The target was the Elongation factor G-binding protein C-terminal treble-clef zinc-finger domain-containing protein from Microbacteriaceae, possibly just one domain of it.

Target sequence: MDPRSLTTLRSALGNIDASVRRTVRMPAHSFTPPVQERDYLGWRDPSAPQRGYLFVERDGALEGIMLTRTRTRTSQQRAVMCEFCRLPRRFEQVALFSAPTSLLKRDQSTFGTYLCVDLDCNARVNAMRPVTQLDPPAEVLVAARRTELATRAQAFVANVLSKTTTG

Starting minibinder: GRVVGRVRDRDYTAVASPRPSPDGIERYDVVIEDADGRPVRRVANPVREVAPLADDKVRLIAENGGYVTVYDQPLSEIPDSAFERL

In silico complex, binder last:
């Protein structure tokens, strides 16, 4: 993805209003891997522990959403996978994140999916290596997995934004 | 299926029964009952969670494909689109 200023990232958040956009904080650390090596950009707000942000590029346009980590009743989420990377993860490493889809606050429902709690599975996908002799070389394996990751992240962000514009 | 949970708000009860789940994730069929215990609606999609909230609200997490809709509201205010058509 192309690098963006915090001002540009805040402005791209399509499911929240300007007052909430101004509260958005980035992590103090640099992203690893860097933004240029990512298929989506995600992070948890350092000042608001339940908030997360996701950004994708679609047709060269930056699109972003705010999510909230939804606490579930059960701490055992066996066999839950992150929708983006679909890699096997321990249950505590995946959580429900949901997005508001109405700017008018009348609709109390939110739209979500299960994601890696750090919102940062590009690093794990980029670090994938062949396990068996049937697996392709690392470059081919990573490229295929990144394509799937990009598609799923773009689809989820688009679904949230499409529901927001209809409300 | 055997009832494994009941979540009541002011006017209705969400009644959860286990749903067969080939991937090992716990899912439920949920039926809404009126004050007399009569079934009046069925949630169209598998439910991941139903739980009481404050202020006569219920959390209902309905799953469709890889996505969920989270309803945090009174059962009577959940949109018709969440339920099986008559």
């Amino acid at each position: 993805m192309d690098p963006r200023s915090l001002t540009t990232l805040r402005s791209a958040l399509g499911n929240i209003d300007a007052s909430v956009r101004r509260t958005v904080r980035m992590p103090a650390h640099s992203f690893t891997p860097p933004v240029q090596e990512r298929d989506y950009l995600g992070w948890r707000d350092p000042s608001a522990p339940q908030r997360g942000y996701l950004f994708v590029e679609r047709d060269g346009a930056l699109e972003g959403i705010m999510l909230t980590r939804t606490r579930t009743r059960t701490s055992q989420q066996r066999a839950v996978m992150c929708e983006f990377c679909r890699l096997p993860r321990r249950f505590e490493q995946v959580a429900l994140f949901s997005a508001p889809t109405s700017l008018l606050k009348r609709d109390q429902s939110t739209f979500g999916t299960y994601l890696c709690v750090d919102l940062d599975c590009n690093a794990r996908v980029n670090a994938m290596r062949p396990v068996t002799q049937l697996d392709p070389p690392a470059e081919v394996l990573v490229a295929a997995r990144r394509t799937e990751l990009a598609t799923r992240a773009q689809a989820f962000v688009a679904n949230v934004l499409s529901k927001t514009t209809t409300g | 299926g055997r009832v494994v949970g009941r979540v009541r708000d002011r006017d209705y009860t969400a009644v959860a029964s286990p749903r067969p789940s080939p991937d090992g994730i716990e899912r439920y069929d949920v039926v809404i009952e009126d004050a007399d215990g009569r079934p009046v609606r069925r949630v169209a999609n598998p439910v991941r969670e139903v739980a009481p909230l404050a202020d006569d609200k219920v959390r209902l997490i309905a799953e469709n494909g890889g996505y969920v809709t989270v309803y945090d509201q009174p059962l009577s205010e959940i949109p018709d689109s969440a339920f099986e058509r008559l």

All structures and binding outcomes described here were predicted by computation, and none was measured in a laboratory.

The first variant was Tyr67→Asp, at a binder strand position that packed against the target's Phe111 and its helix residues Phe156 and Asn159. It ranked far lower than the starting design, which remained the reference. No reliable complex was predicted, probably because a short, charged side chain could not cover the two phenylalanines as the ring had.

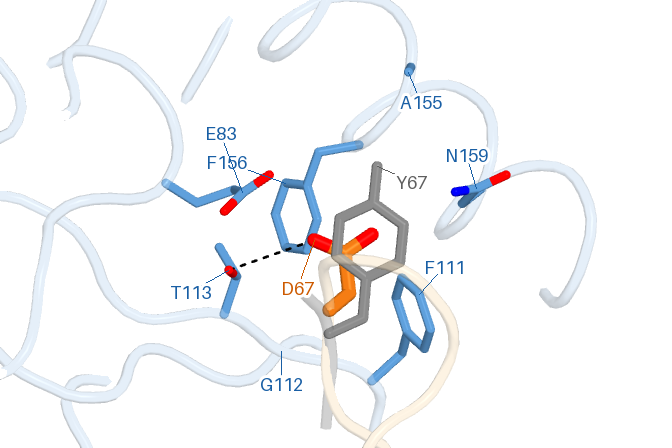
Tyr67→Asp near target Phe111, Phe156 and Asn159, with the old side chain in gray, the new one in orange and target residues in blue. In every panel, a dashed line is a polar contact in that particular model; the text goes by what most predictions agree on, which may be fewer bonds.

Arg48→Pro replaced a binder strand residue that lay against target Tyr114. This variant ranked lower. The proline only grazed target Thr74 and Arg78, and binder Ala51 lost its contact with target Arg73. Proline has little reach and no backbone NH, so it may have both abandoned the tyrosine and disturbed the strand.

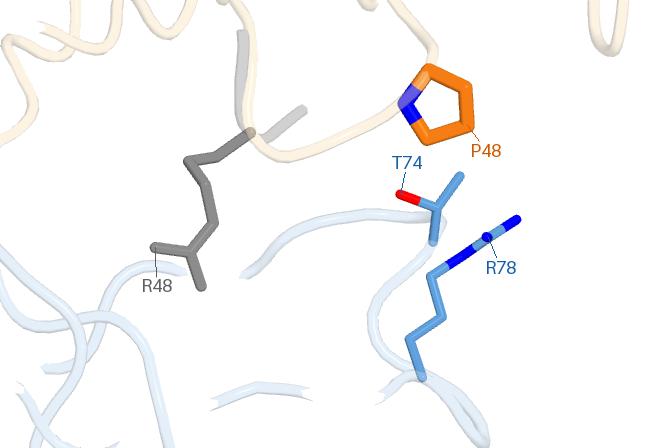
Arg48→Pro beside target Thr74 and Arg78, with the old binder laid onto the new pose.

In Arg59→Met/Tyr67→His, the binder's arginine had hydrogen-bonded to the backbone of target Arg71, and its tyrosine had covered target Phe111, Phe156 and Asn159. The pair ranked far below the reference and gave no dependable pose. Methionine cannot donate that bond, and histidine is smaller and more polar than tyrosine, so either could have been responsible.

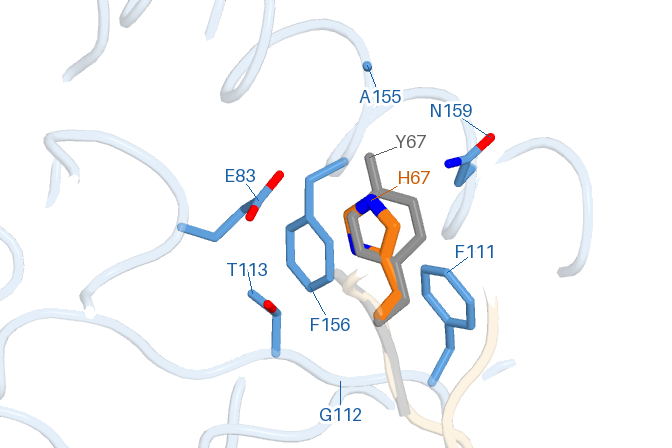
Tyr67→His near target Phe111, Phe156 and Asn159.

Arg48→Met/Ala51→Ile altered two residues of one binder strand, which touched target Tyr114 and Arg73 respectively. It ranked higher and became the reference. Both new side chains kept those partners, while binder Ile25 gained packing on target Arg78, binder Glu26 a backbone hydrogen bond to target Gln76, and binder Arg59 packing on target Thr70. Methionine plausibly offered arginine's reach without its charge, and isoleucine more surface for the stem of Arg73, although neither change was tested alone.

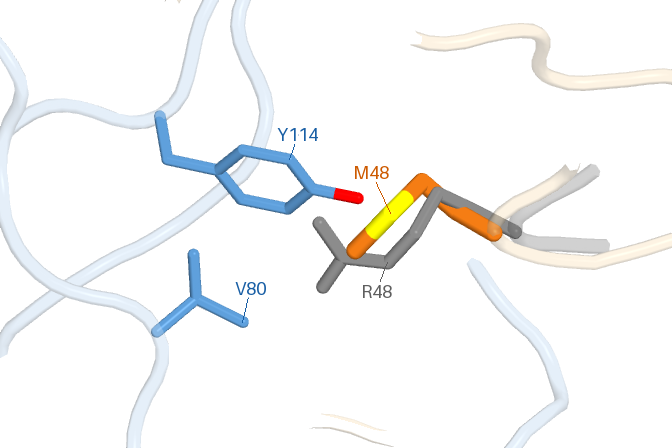
Arg48→Met with target Val80 and Tyr114.

Next came Met48→Phe/Gln73→Thr, at binder residues that rested on target Tyr114 and Gln108. The result ranked lower. Thr73 still touched target Gln108, but Phe48 left the tyrosine for target Arg78, packing on it and bonding to it through the backbone. Binder Glu26, Gly66 and Tyr67 each lost a hydrogen bond to the target. A rigid ring may have fitted less well than methionine, though the threonine could have contributed.

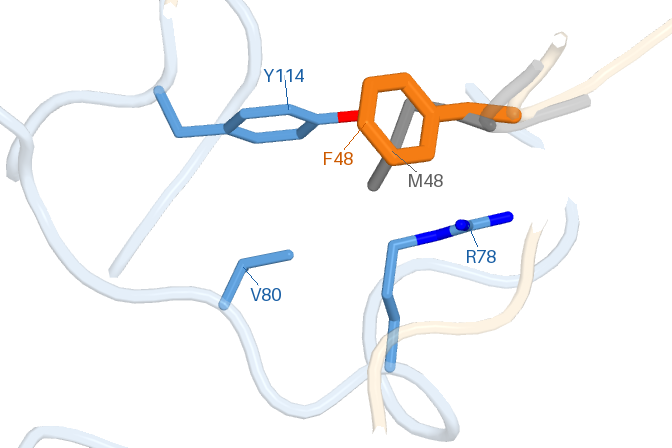
Met48→Phe among target Arg78, Val80 and Tyr114.

Ile61→Leu moved the branch point of a binder strand residue that packed on target Leu96. It ranked below the reference. Leucine kept that contact and added target Thr72, and binder Val68 reached target Tyr114, but the contacts of binder Glu26, Ile51 and Arg59 with target Gln76, Arg73 and Thr70 disappeared. The new shape seems to have loosened the fit against the neighboring target loop.

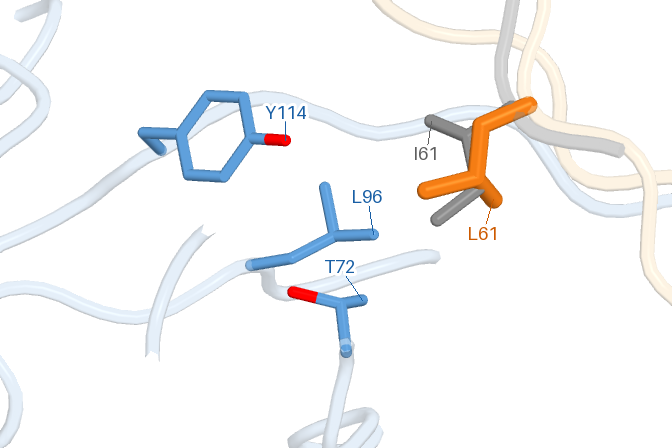
Ile61→Leu with target Thr72, Leu96 and Tyr114.

Asp23→Ala/Glu49→Phe involved a binder loop residue that just brushed target Arg78, and a glutamate that packed on target Thr72 and Thr74 while bonding to the backbone of Arg73. This variant ranked much lower. The pose shifted, Ala23 made no lasting contact, and Phe49 lay on target Thr72 and Arg73 without the bond. Binder Ile25 and Glu26 also lost their hold on target Arg78, Val80 and Gln76. Removing two acids beside an arginine-rich loop was a likely cost.

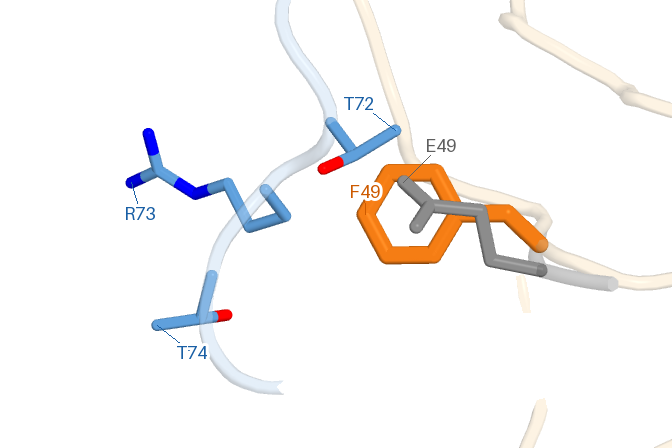
Glu49→Phe beside target Thr72, Arg73 and Thr74.

Glu49→Trp/Tyr71→Val changed the same binder glutamate, with its bond to target Arg73, and a tyrosine that leaned on target Ser109. It too ranked far lower, with no credible complex to inspect. Tryptophan could not replace the carboxylate as an acceptor, and valine might have fallen short of the serine, but the two effects could not be separated.

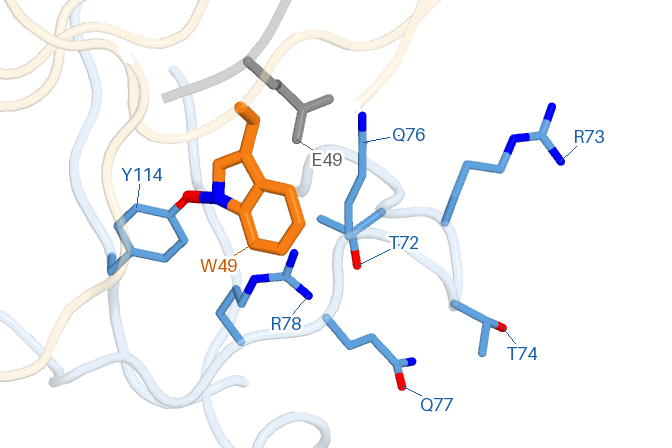
Glu49→Trp near target Thr72, Arg73, Thr74 and Tyr114.

Tyr67→Arg returned to the binder ring on target Phe111, Phe156 and Asn159, which in this reference also hydrogen-bonded to the Phe156 backbone. The ranking dropped sharply, and no trustworthy pose emerged. Arginine has length and can donate hydrogen bonds, so the result suggested that the site depended on a broad, uncharged aromatic face.

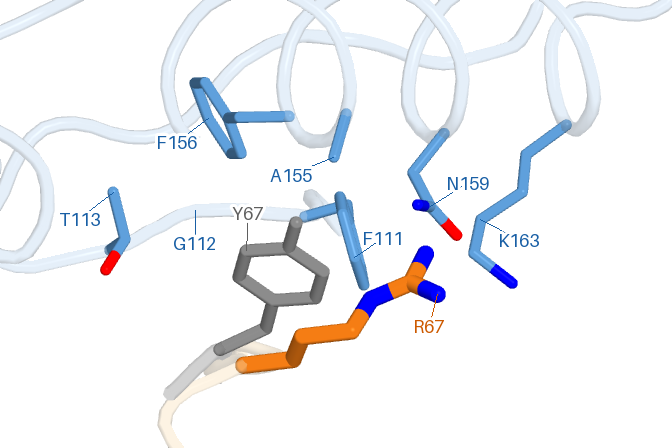
Tyr67→Arg near target Phe111, Phe156 and Asn159, with the variant laid onto the earlier design's pose.

Glu49→Asp/Ile51→Val shortened two binder side chains, the first lying along target Thr72 to Thr74 and the second on Arg73. The shorter pair ranked lower. Asp49 bonded to the backbones of target Arg73 and Thr74 but no longer packed on Thr72, while Val51 stayed on Arg73. Binder Ile25 lost target Arg78, and Glu26 its bond to target Gln76. Reach apparently mattered at one or both positions, even with the chemistry preserved.

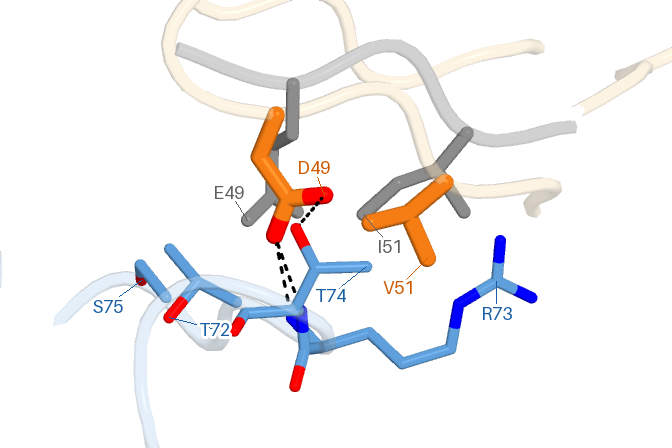
Glu49→Asp/Ile51→Val beside target Thr72, Arg73 and Thr74.

Asp23→Thr changed only the binder loop residue that skimmed target Arg78. It ranked lower than the reference. Threonine found no steady partner, binder Ile25 slid from target Arg78 and Val80 to Ala79, and binder Ile51 lost target Arg73, although Met48 gained contacts with target Gln76. The aspartate may have helped indirectly, by shaping its loop or attracting the nearby arginine.

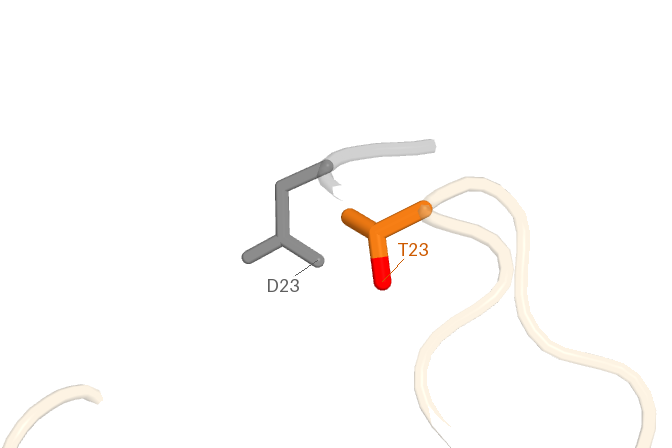
Asp23→Thr, with no target residue close enough to be drawn.

Gly66→Tyr put a ring on a binder loop residue whose backbone bonded to target Thr113. The variant ranked far lower. That bond survived and the ring packed on target Glu83 and Arg86, but binder Tyr67 lost its bond to the backbone of target Phe156. Glycine probably allowed a backbone shape that seated its neighbor well.

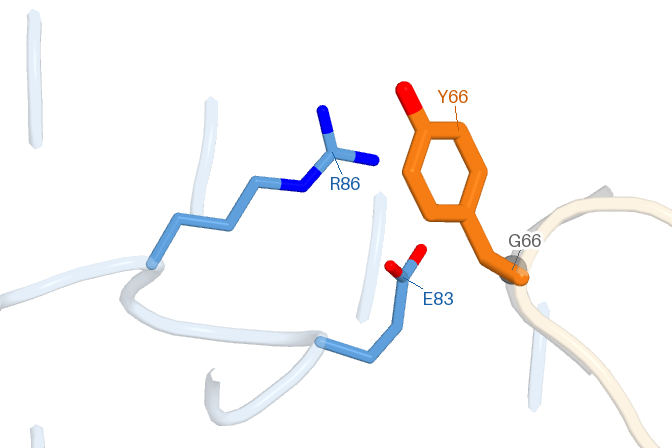
Gly66→Tyr against target Glu83 and Arg86.

Val68→Ala/Val70→Ile acted on the binder strand that paired with the target, backbone to backbone, at Gly112 and Thr110, with Val68 also packing on the glycine. This combination ranked far below the reference. Both backbone pairings persisted and Ile70 reached target Leu96, but Ala68 no longer packed on Gly112, and binder Glu26 and Arg59 lost target Gln76 and Thr70. A gap at one position, crowding at the other, or both could have spoiled the fit.

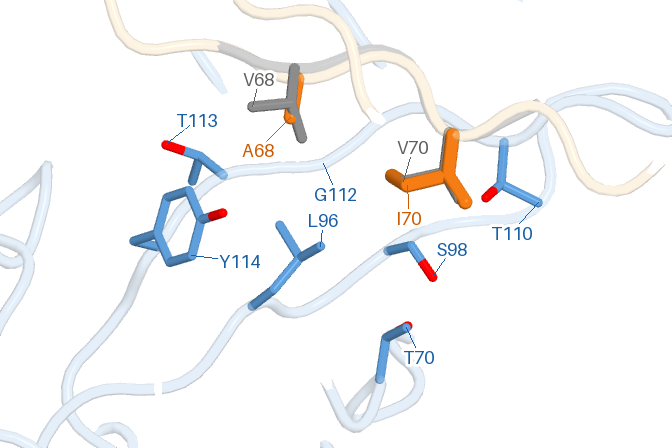
Val68→Ala/Val70→Ile with target Leu96, Thr110 and Gly112.

Asp23→Tyr/Tyr67→Thr combined changes to the binder's marginal contact with target Arg78 and its ring on target Phe111, Phe156 and Asn159. It ranked much lower, and the complex could not be modelled with confidence. The missing ring was the likelier cause, given the earlier single changes at 67, but replacing Asp23 had also been costly on its own.

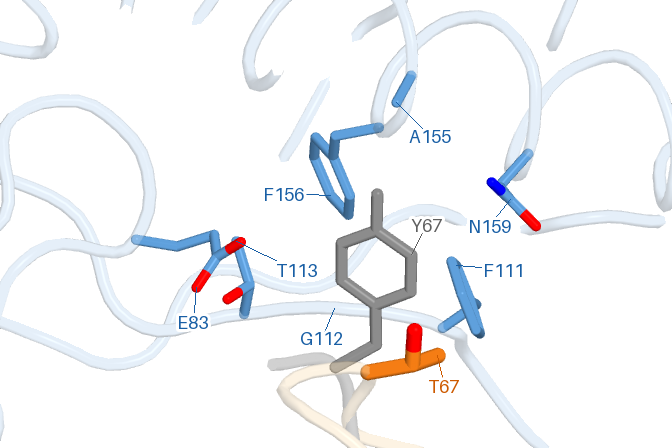
Tyr67→Thr near target Phe111, Phe156 and Asn159, with the variant laid onto the earlier design's pose.

Glu26→Asn altered a binder loop residue that met target Gln76 through a backbone hydrogen bond. This variant ranked higher and took over as the reference. Asn26 made the same bond, so the contacts did not explain the gain. Asparagine is comfortable in turns and may have steadied the loop.

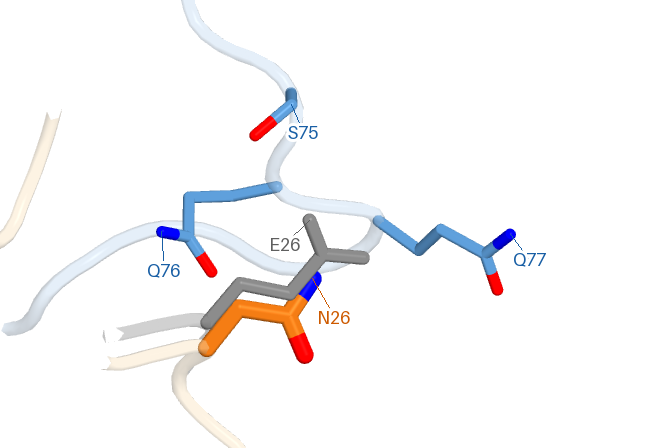
Glu26→Asn near target Ser75, Gln76 and Gln77.

In Asp23→Pro/Arg59→Gln, the binder's aspartate had lightly touched target Arg78, while its arginine had packed on target Thr70 and bonded to the Arg71 backbone. The pair ranked far lower. Pro23 had no stable contact, and Gln59 only skirted target Thr70, Arg71 and Thr72. Binder Ile25 lost target Val80, and Asn26 and Tyr67 lost their hydrogen bonds to the target. Glutamine was probably too short to stand in for arginine, and proline may have reshaped the loop.

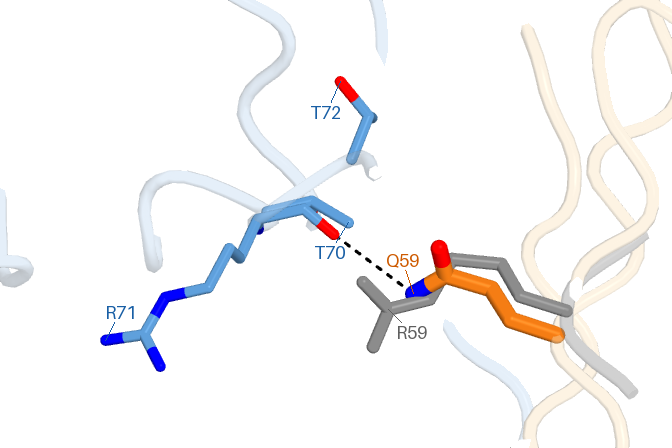
Arg59→Gln beside target Thr70, Arg71 and Thr72.

The best design overall carried Glu26→Asn/Arg48→Met/Ala51→Ile. It ranked higher than the starting design, and its interface was predicted with confidence.

Final minibinder: GRVVGRVRDRDYTAVASPRPSPDGINRYDVVIEDADGRPVRRVANPVMEVIPLADDKVRLIAENGGYVTVYDQPLSEIPDSAFERL

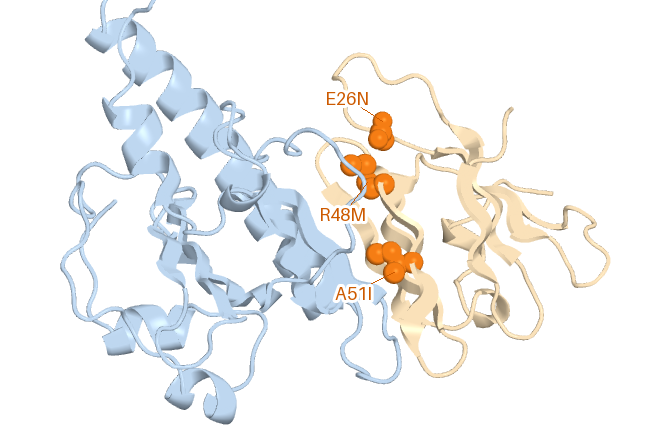
The whole final complex, with the target in pale blue, the binder in pale orange and the side chains that differ from the start as orange spheres.

For this target, the predictions favored a binder strand paired with target Thr110 and Gly112, with valines at binder positions 68 and 70 and Tyr71 on target Ser109. They most clearly favored Tyr67 against target Phe111, Phe156 and Asn159, preceded by Gly66, since every variant lacking that tyrosine lost a reliable pose. The nearby hydrophobic surface suited a flexible Met48 on target Tyr114 and a β-branched Ile61 on target Leu96.

Along the target loop from Thr70 to Val80, the predictions preferred long polar side chains able to bond to its backbone, binder Glu49 and Arg59, together with Ile51 on target Thr72 and Arg73. They also favored a binder loop holding Asp23, Ile25 and Asn26, with the isoleucine on target Arg78 and Val80. They argued against charged or small residues at binder position 67, bulk at 66, proline at 48 and leucine at 61. Rings at 48 or 49 and shorter side chains at 49, 51, 59, 68 or 71 also appeared in lower-ranked variants, though only in paired changes.